A nanobody against a Sphingomonadaceae head-tail adaptor protein

The nanobody covered a patch of the head-tail adaptor protein where the N-terminal segment lay beside several strands, a surface mixing acidic side chains with an exposed tryptophan and other hydrophobic groups. All structures and binding outcomes here were predicted by computer, and none was measured. Numbering runs sequentially along each chain, with no antibody scheme.

Target: MSLDAGARDKRITIEARTVSEDGYGGEVETWSPYARPWADVIYGSGKEQREAAQQGGSQTASFEVLSNSKTRAISVINHRIAFDGGIWNITAKQDLGLNEGVRLTAIRAAG

Starting nanobody: DVQLQASGGGSVQAGGSLRLSCVASQNISIAFAVGWYRQVPGSQRERVALIMLRREYYAGSVEGRFTISRDNAKNSIYLQMNNLKPEDSAVYYCRARIEDEYWGQGTQVTVSS

In silico complex, binder last:
Amino acid sequence: MSLDAGARDKRITIEARTVSEDGYGGEVETWSPYARPWADVIYGSGKEQREAAQQGGSQTASFEVLSNSKTRAISVINHRIAFDGGIWNITAKQDLGLNEGVRLTAIRAAG
Amino acid sequence: DVQLQASGGGSVQAGGSLRLSCVASQNISIAFAVGWYRQVPGSQRERVALIMLRREYYAGSVEGRFTISRDNAKNSIYLQMNNLKPEDSAVYYCRARIEDEYWGQGTQVTVSS
């Protein structure tokens, strides 16, 4: 693979969602730091990004991290990625086979 | 703490080959990324070849000529450099990223016309 095409050696923050009650019957959602792994950040092509945006989507990327007990426990429901000044909502998690790694596919949230 | 020792540099005529080696003091099989960088005086250090997780990446200028590899049993990272050109002359540094980033001391490669 070409280094020019987007091999990125970046630190990312995984946040975990916690839902609790406020003591008055309401629900409070909080996000807190969960893990700060190194990631290979792979952006979609310019064409893929433009096509996603034309269909109402946002910027998309894959985040590949080492497999360990914390990253294997990431769920699309309860975790998200903070990276490059934005929040990225995880849409898929994949095991990278017998060699160690977890791929998190995510879409950058608007604003 | 991880220490990296780079070796295998030297002088060679254009078209020649060299193999760089980098030996780590600890197990590098758990590294997120390992690779080779190079630097010419007066320029910024540039990435040459990396292994991140299971993927190999190459700079466009070396693709097809250089091959990165690693041998986890020997705690070693290699760079096979074929069809060398004068513009490949640089100090070559190996790097490993586990939790922290670790660098070798560098090995000089000089390619003559």
């Amino acid at each position: 693979m070409s280094l020019d095409a987007g091999a990125r050696d970046k630190r990312i923050t995984i946040e975990a969602r916690t839902v609790s009650e406020d003591g008055y019957g309401g629900e409070v959602e909080t996000w807190s730091p969960y893990a700060r792994p190194w990631a290979d950040v792979i952006y979609g092509s310019g064409k893929e990004q433009r096509e996603a945006a034309q269909q109402g989507g946002s910027q998309t990327a894959s985040f590949e991290v080492l497999s360990n007990s914390k990253t294997r426990a990431i769920s699309v429901i309860n975790h998200r990625i903070a990276f490059d000044g934005g929040i990225w909502n995880i849409t898929a998690k994949q095991d990278l086979g017998l060699n160690e790694g977890v791929r998190l596919t995510a879409i950058r949230a608007a604003g | 703490d991880v220490q990296l020792q780079a070796s295998g540099g030297g002088s060679v005529q254009a078209g020649g080959s060299l193999r760089l080696s980098c030996v780590a003091s600890q197990n590098i099989s758990i590294a997120f990324a390992v690779g080779w960088y190079r630097q010419v005086p007066g320029s910024q250090r540039e990435r040459v070849a990396l292994i991140m997780l299971r993927r190999e990446y190459y700079a466009g200028s070396v693709e097809g000529r250089f091959t990165i590899s690693r041998d986890n049993a020997k705690n070693s990272i290699y760079l096979q450099m074929n069809n060398l050109k004068p513009e490949d002359s640089a100090v070559y540094y190996c790097r490993a990223r586990i939790e922290d980033e670790y660098w070798g001391q560098g090995t000089q490669v000089t390619v003559s016309s």

Each mutant carried substitutions in the nanobody and was compared with the baseline, the best design up to that point.

The first mutant was F32L+A59S+R97P. F32 in CDR1 had packed against target D9, W38, A39, D40 and L66, A59 had grazed target L3, and R97 in CDR3 had paired with D9 and leaned on W38. It scored far below the baseline, with no reliable pose. Losing a central ring and a salt bridge together could explain this.

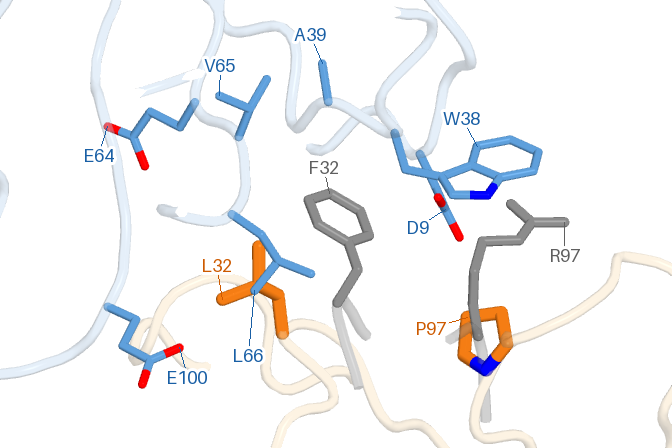
F32L and R97P laid onto the baseline pose near target D9 and W38, with old side chains gray, new ones orange and target residues blue. These views use one predicted model apiece and draw its polar contacts as dashes; only those that persist from model to model count as bonds in the text.

Y58F+R97K changed that same arginine and a CDR2 tyrosine whose backbone hydrogen-bonded to target M1 and L3. It was a better predicted binder and became the baseline. F58 kept the backbone bonds, while K97 kept arginine's contacts and added a hydrogen bond to the D9 backbone. Binder R47 replaced R95 as a partner of D9, and binder R55 gained a salt bridge to target D40. Better charge pairing may have helped, though neither substitution was tested alone.

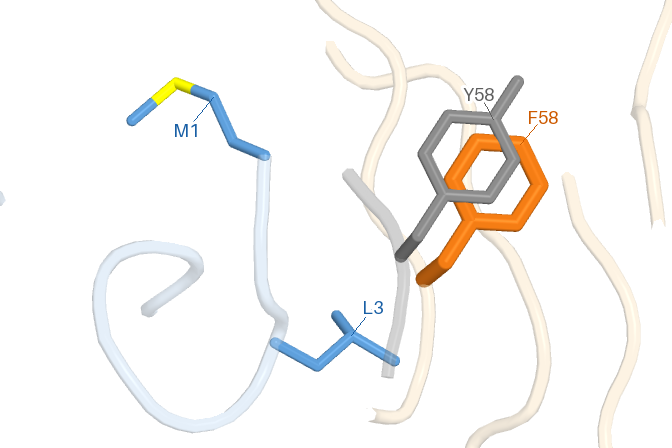
Y58F beside target M1 and L3.

Next came R55K+I98H+D100E. R55 had touched target M1 and bridged D40 and E64, close to the like-charged R103. In CDR3, the I98 backbone had bonded to target W38, and D100 had brushed target R11 and W38. The mutant was a much poorer predicted binder and found no dependable placement, leaving the cause open.

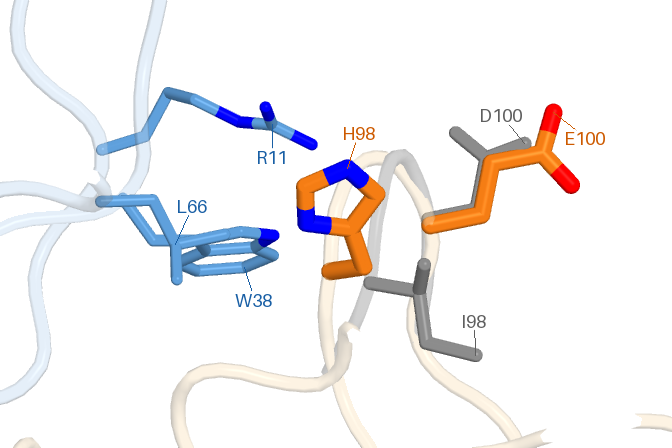
I98H and D100E laid onto the baseline pose near target R11 and W38.

R54S+D100E combined that peripheral aspartate change with replacement of a CDR2 arginine that had bonded to target E100 while sitting near target R103. It scored level with the baseline, which stayed. S54 hydrogen-bonded to target E100, and the binder's new glutamate paired with R11. Gains and losses of charge pairing may have cancelled.

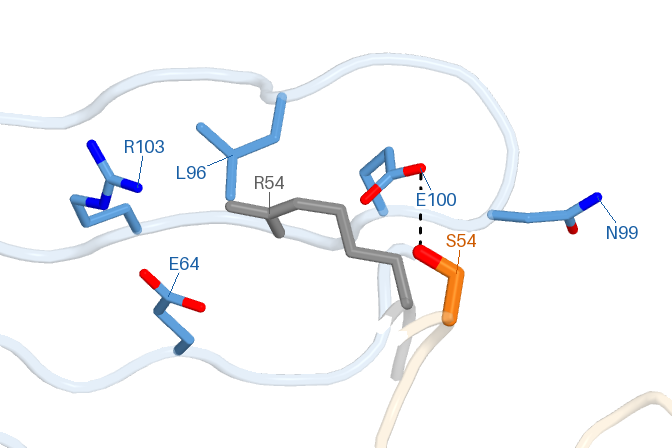
R54S near target E100 and R103.

F32I+L53I+R54M altered the CDR1 ring, the leucine resting on target E64, V65 and L66, and the arginine paired with target E100. The result fell far below the baseline, without a credible pose. Branched isoleucines may have fitted poorly, and methionine could not supply a salt bridge.

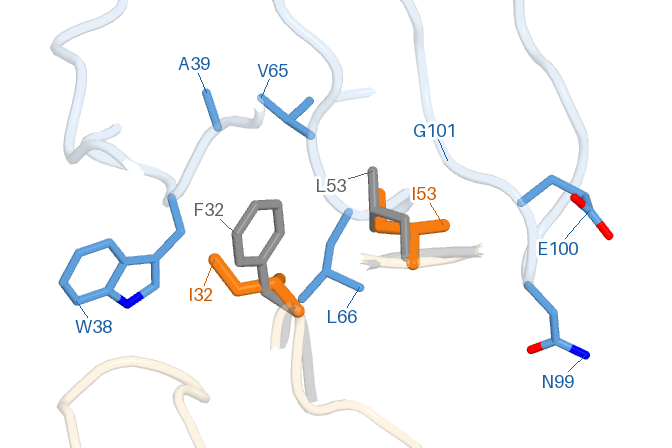
F32I and L53I laid onto the baseline pose near target W38, V65 and L66.

A31F+R54T changed an alanine at the fringe of target L66 and, again, the partner of target E100. This was a poorer predicted binder. F31 added no real packing, T54 merely rested against E100, and binder K97 lost its bond to the D9 backbone. Since the serine mutant had held level, some polar bond to target E100 may have mattered, although A31F could also have contributed.

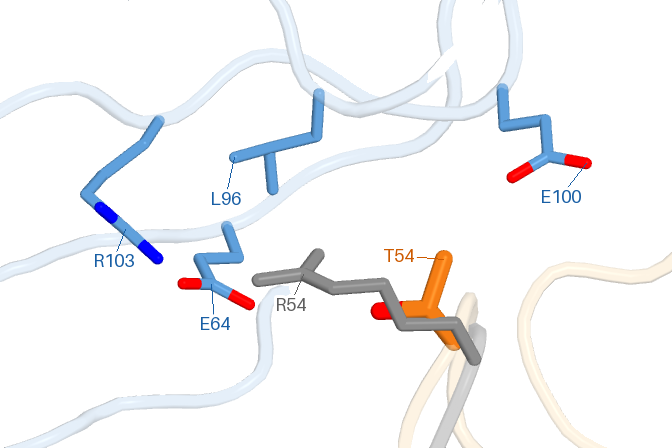
R54T near target E100 and R103.

In F32W+E56F, the substitutions fell on the ring over target W38 and on a CDR2 residue whose backbone bonded to target M1. It scored far below the baseline, and no convincing complex emerged. Tryptophan may have been too bulky, but each change at 32 had come with others.

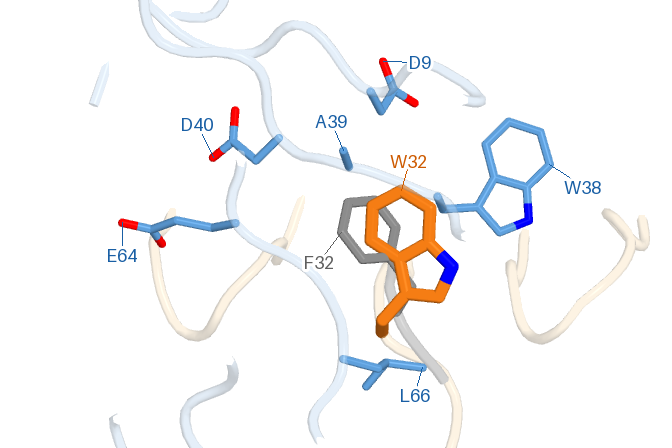
F32W laid onto the baseline pose near target D9, W38 and D40.

I30L+Y57R+F58Y followed. I30 had skimmed target L66, Y57 had packed on target M1, L3 and A7 and hydrogen-bonded to D40, and F58 had bonded to the N-terminal backbone. Predicted binding was about unchanged, and the baseline stayed. R57 formed a salt bridge with D40 but approached target R8, and the backbone bonds to M1 disappeared. The new attraction was perhaps offset by repulsion and looser pairing.

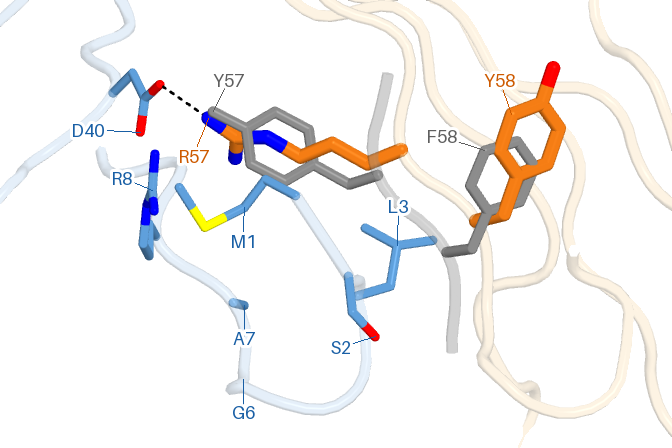
Y57R and F58Y among target M1, L3, R8 and D40.

M52I+E56I changed the CDR2 methionine lying on target A7, D9 and D40 and the glutamate backbone-bonded to M1. The mutant scored above the baseline and replaced it. I52 touched D9 and D40, I56 kept the backbone bond, and binder Y57 shifted from A7 onto R8 and D40. Isoleucine's preference for extended backbone, or one less negative charge near an acidic patch, might account for the gain.

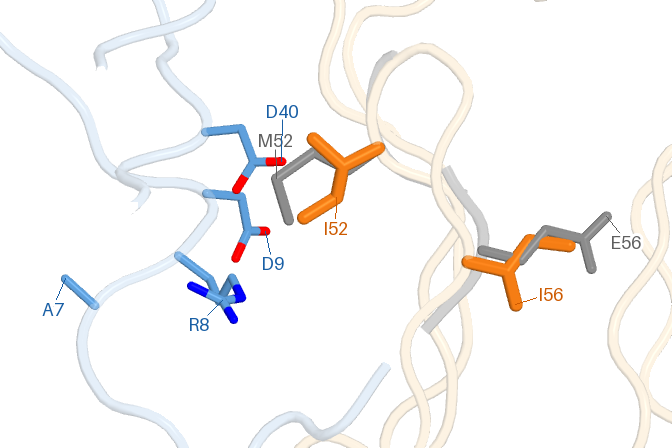
M52I and E56I with target A7, R8, D9 and D40.

I98H+D100E involved CDR3 residues that now only skirted target W38 and, for D100, R11. It was a far poorer predicted binder, lacking a trustworthy pose. Such light contacts did not explain the loss.

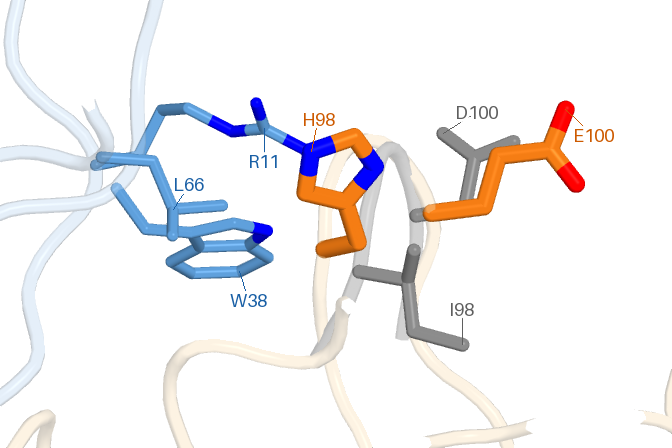
I98H and D100E laid onto the baseline pose near target R11 and W38.

I30N+I98H replaced the isoleucines at the edges of target L66 and W38. This mutant also scored far below the baseline and could not be placed reliably. Histidine at 98 was becoming a common thread.

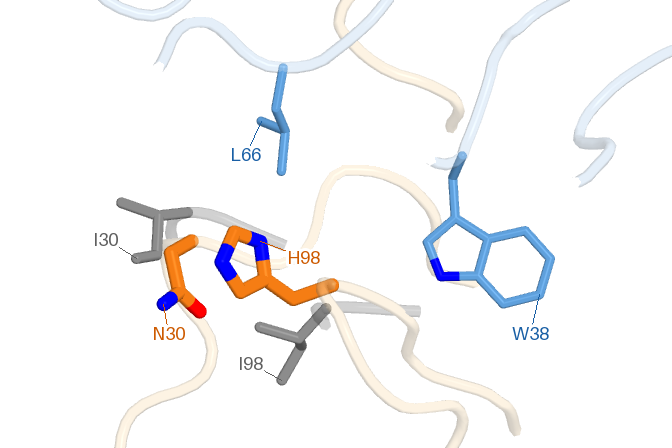
I98H and I30N laid onto the baseline pose near target W38 and L66.

I30N+D100E paired the rim positions near target L66 and near R11 and W38. It scored about the same as the baseline and was not kept. Both new residues stayed marginal to the interface. Their tolerance pointed to I98H as the likely cause of the preceding two losses, perhaps because isoleucine supported the shape of CDR3.

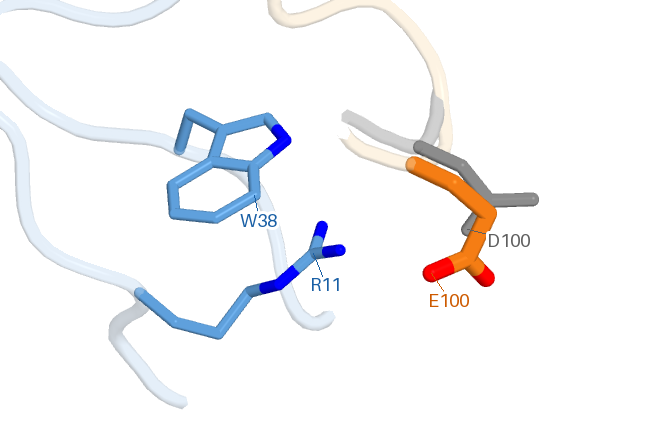
D100E beside target R11 and W38.

Y57I+E99S changed the tyrosine spanning target M1, L3, R8 and D40, and the CDR3 glutamate whose backbone bonded to target R11. A much poorer predicted binder resulted, with no settled pose. Unlike tyrosine or arginine, isoleucine offered no polar group to D40, a plausible cause, though E99S was not excluded.

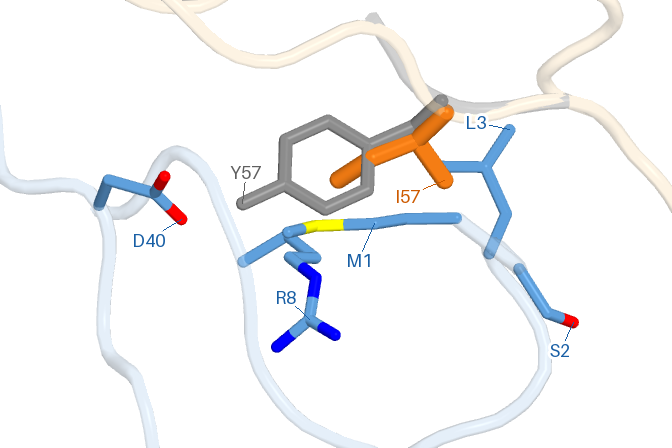
Y57I laid onto the baseline pose near target M1, L3, R8 and D40.

I30N+R55K+D100E added to the two rim substitutions a change at the arginine bridging target D40 and E64. It scored far below the baseline, without a reliable complex. Because the rim pair had been neutral, lysine appeared responsible in this setting.

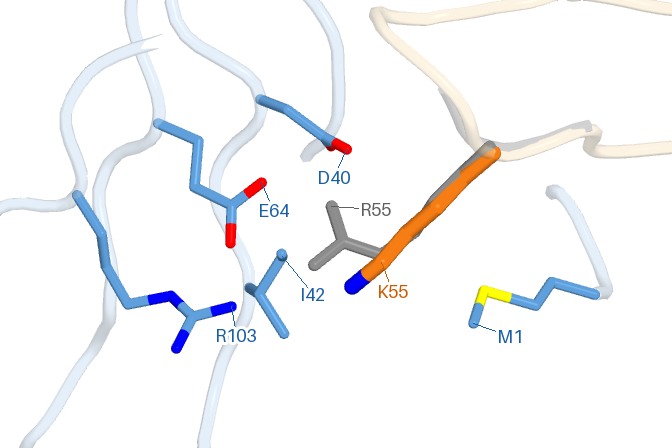
R55K laid onto the baseline pose near target D40, E64 and R103.

R55K+D100E changed only that bridging arginine and the aspartate near target R11. Again the mutant was a far poorer predicted binder with no dependable pose, so I30N had not been needed for the loss.

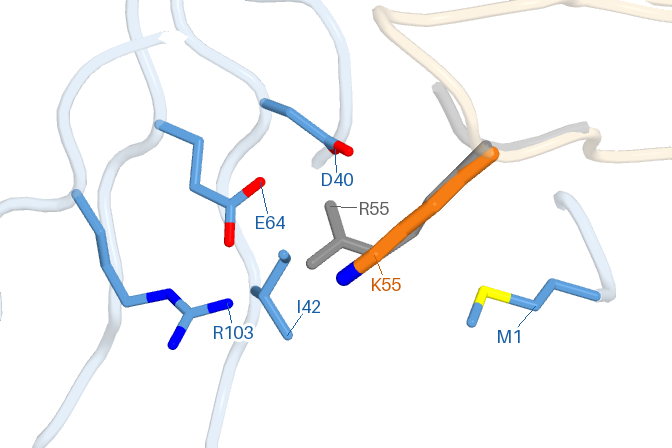
R55K laid onto the baseline pose among target M1, D40 and E64.

I52M+R55K+R95D changed the isoleucine on target D9 and D40, the bridging arginine, and a CDR3 arginine that no longer had a steady target contact. It scored above the baseline and took its place. M52 also reached target R8, K55 held both salt bridges without the close approach to R103, and D95 had no steady contact. Binder F32 lost touch with L66, and K97 lost its backbone bond to D9. Lysine at 55 therefore seemed to depend on context. Every earlier appearance had included D100E and retained R95, and the contacts did not reveal which difference mattered.

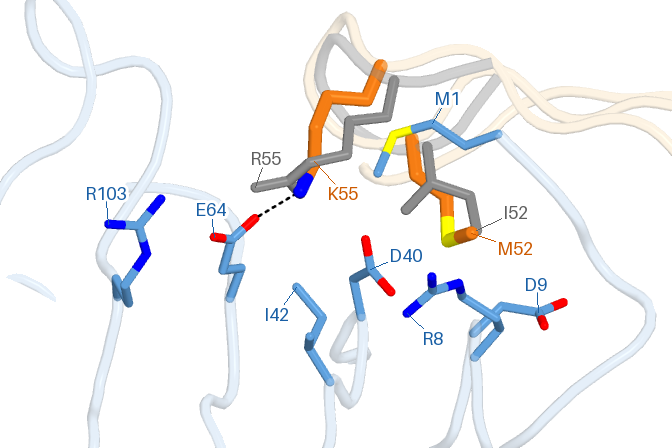
R55K and I52M near target R8, D9, D40 and E64.

This design was the overall best, carrying R55K+E56I+Y58F+R95D+R97K relative to the start. It was a far better predicted binder than the starting nanobody, although its modelled interface was only moderately confident.

Final nanobody: DVQLQASGGGSVQAGGSLRLSCVASQNISIAFAVGWYRQVPGSQRERVALIMLRKIYFAGSVEGRFTISRDNAKNSIYLQMNNLKPEDSAVYYCDAKIEDEYWGQGTQVTVSS

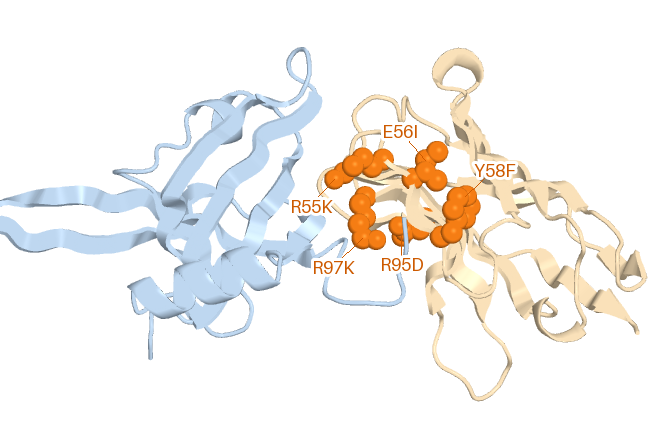
The final complex, with the target pale blue, the binder pale orange and side chains that differ from the start as orange spheres.

The predictions favored a binder that met the target's acids with positive side chains: R47 and K97 at D9, a basic residue at 55 between D40 and E64, and arginine, or perhaps a small hydrogen-bonding residue, at 54 facing target E100. Packing came from binder F32 over W38, methionine or isoleucine at 52, L53 on the E64 to L66 strand, and Y57, which also bonded to D40. Binder positions 56 and 58 held target M1 and L3 through the backbone and accepted hydrophobic side chains, while 30 and 100 could tolerate substitution. The predictions disfavored histidine at 98 and R55K combined with D100E, and, less certainly because other substitutions came along, replacing F32, proline at 97 or a nonpolar residue at 57.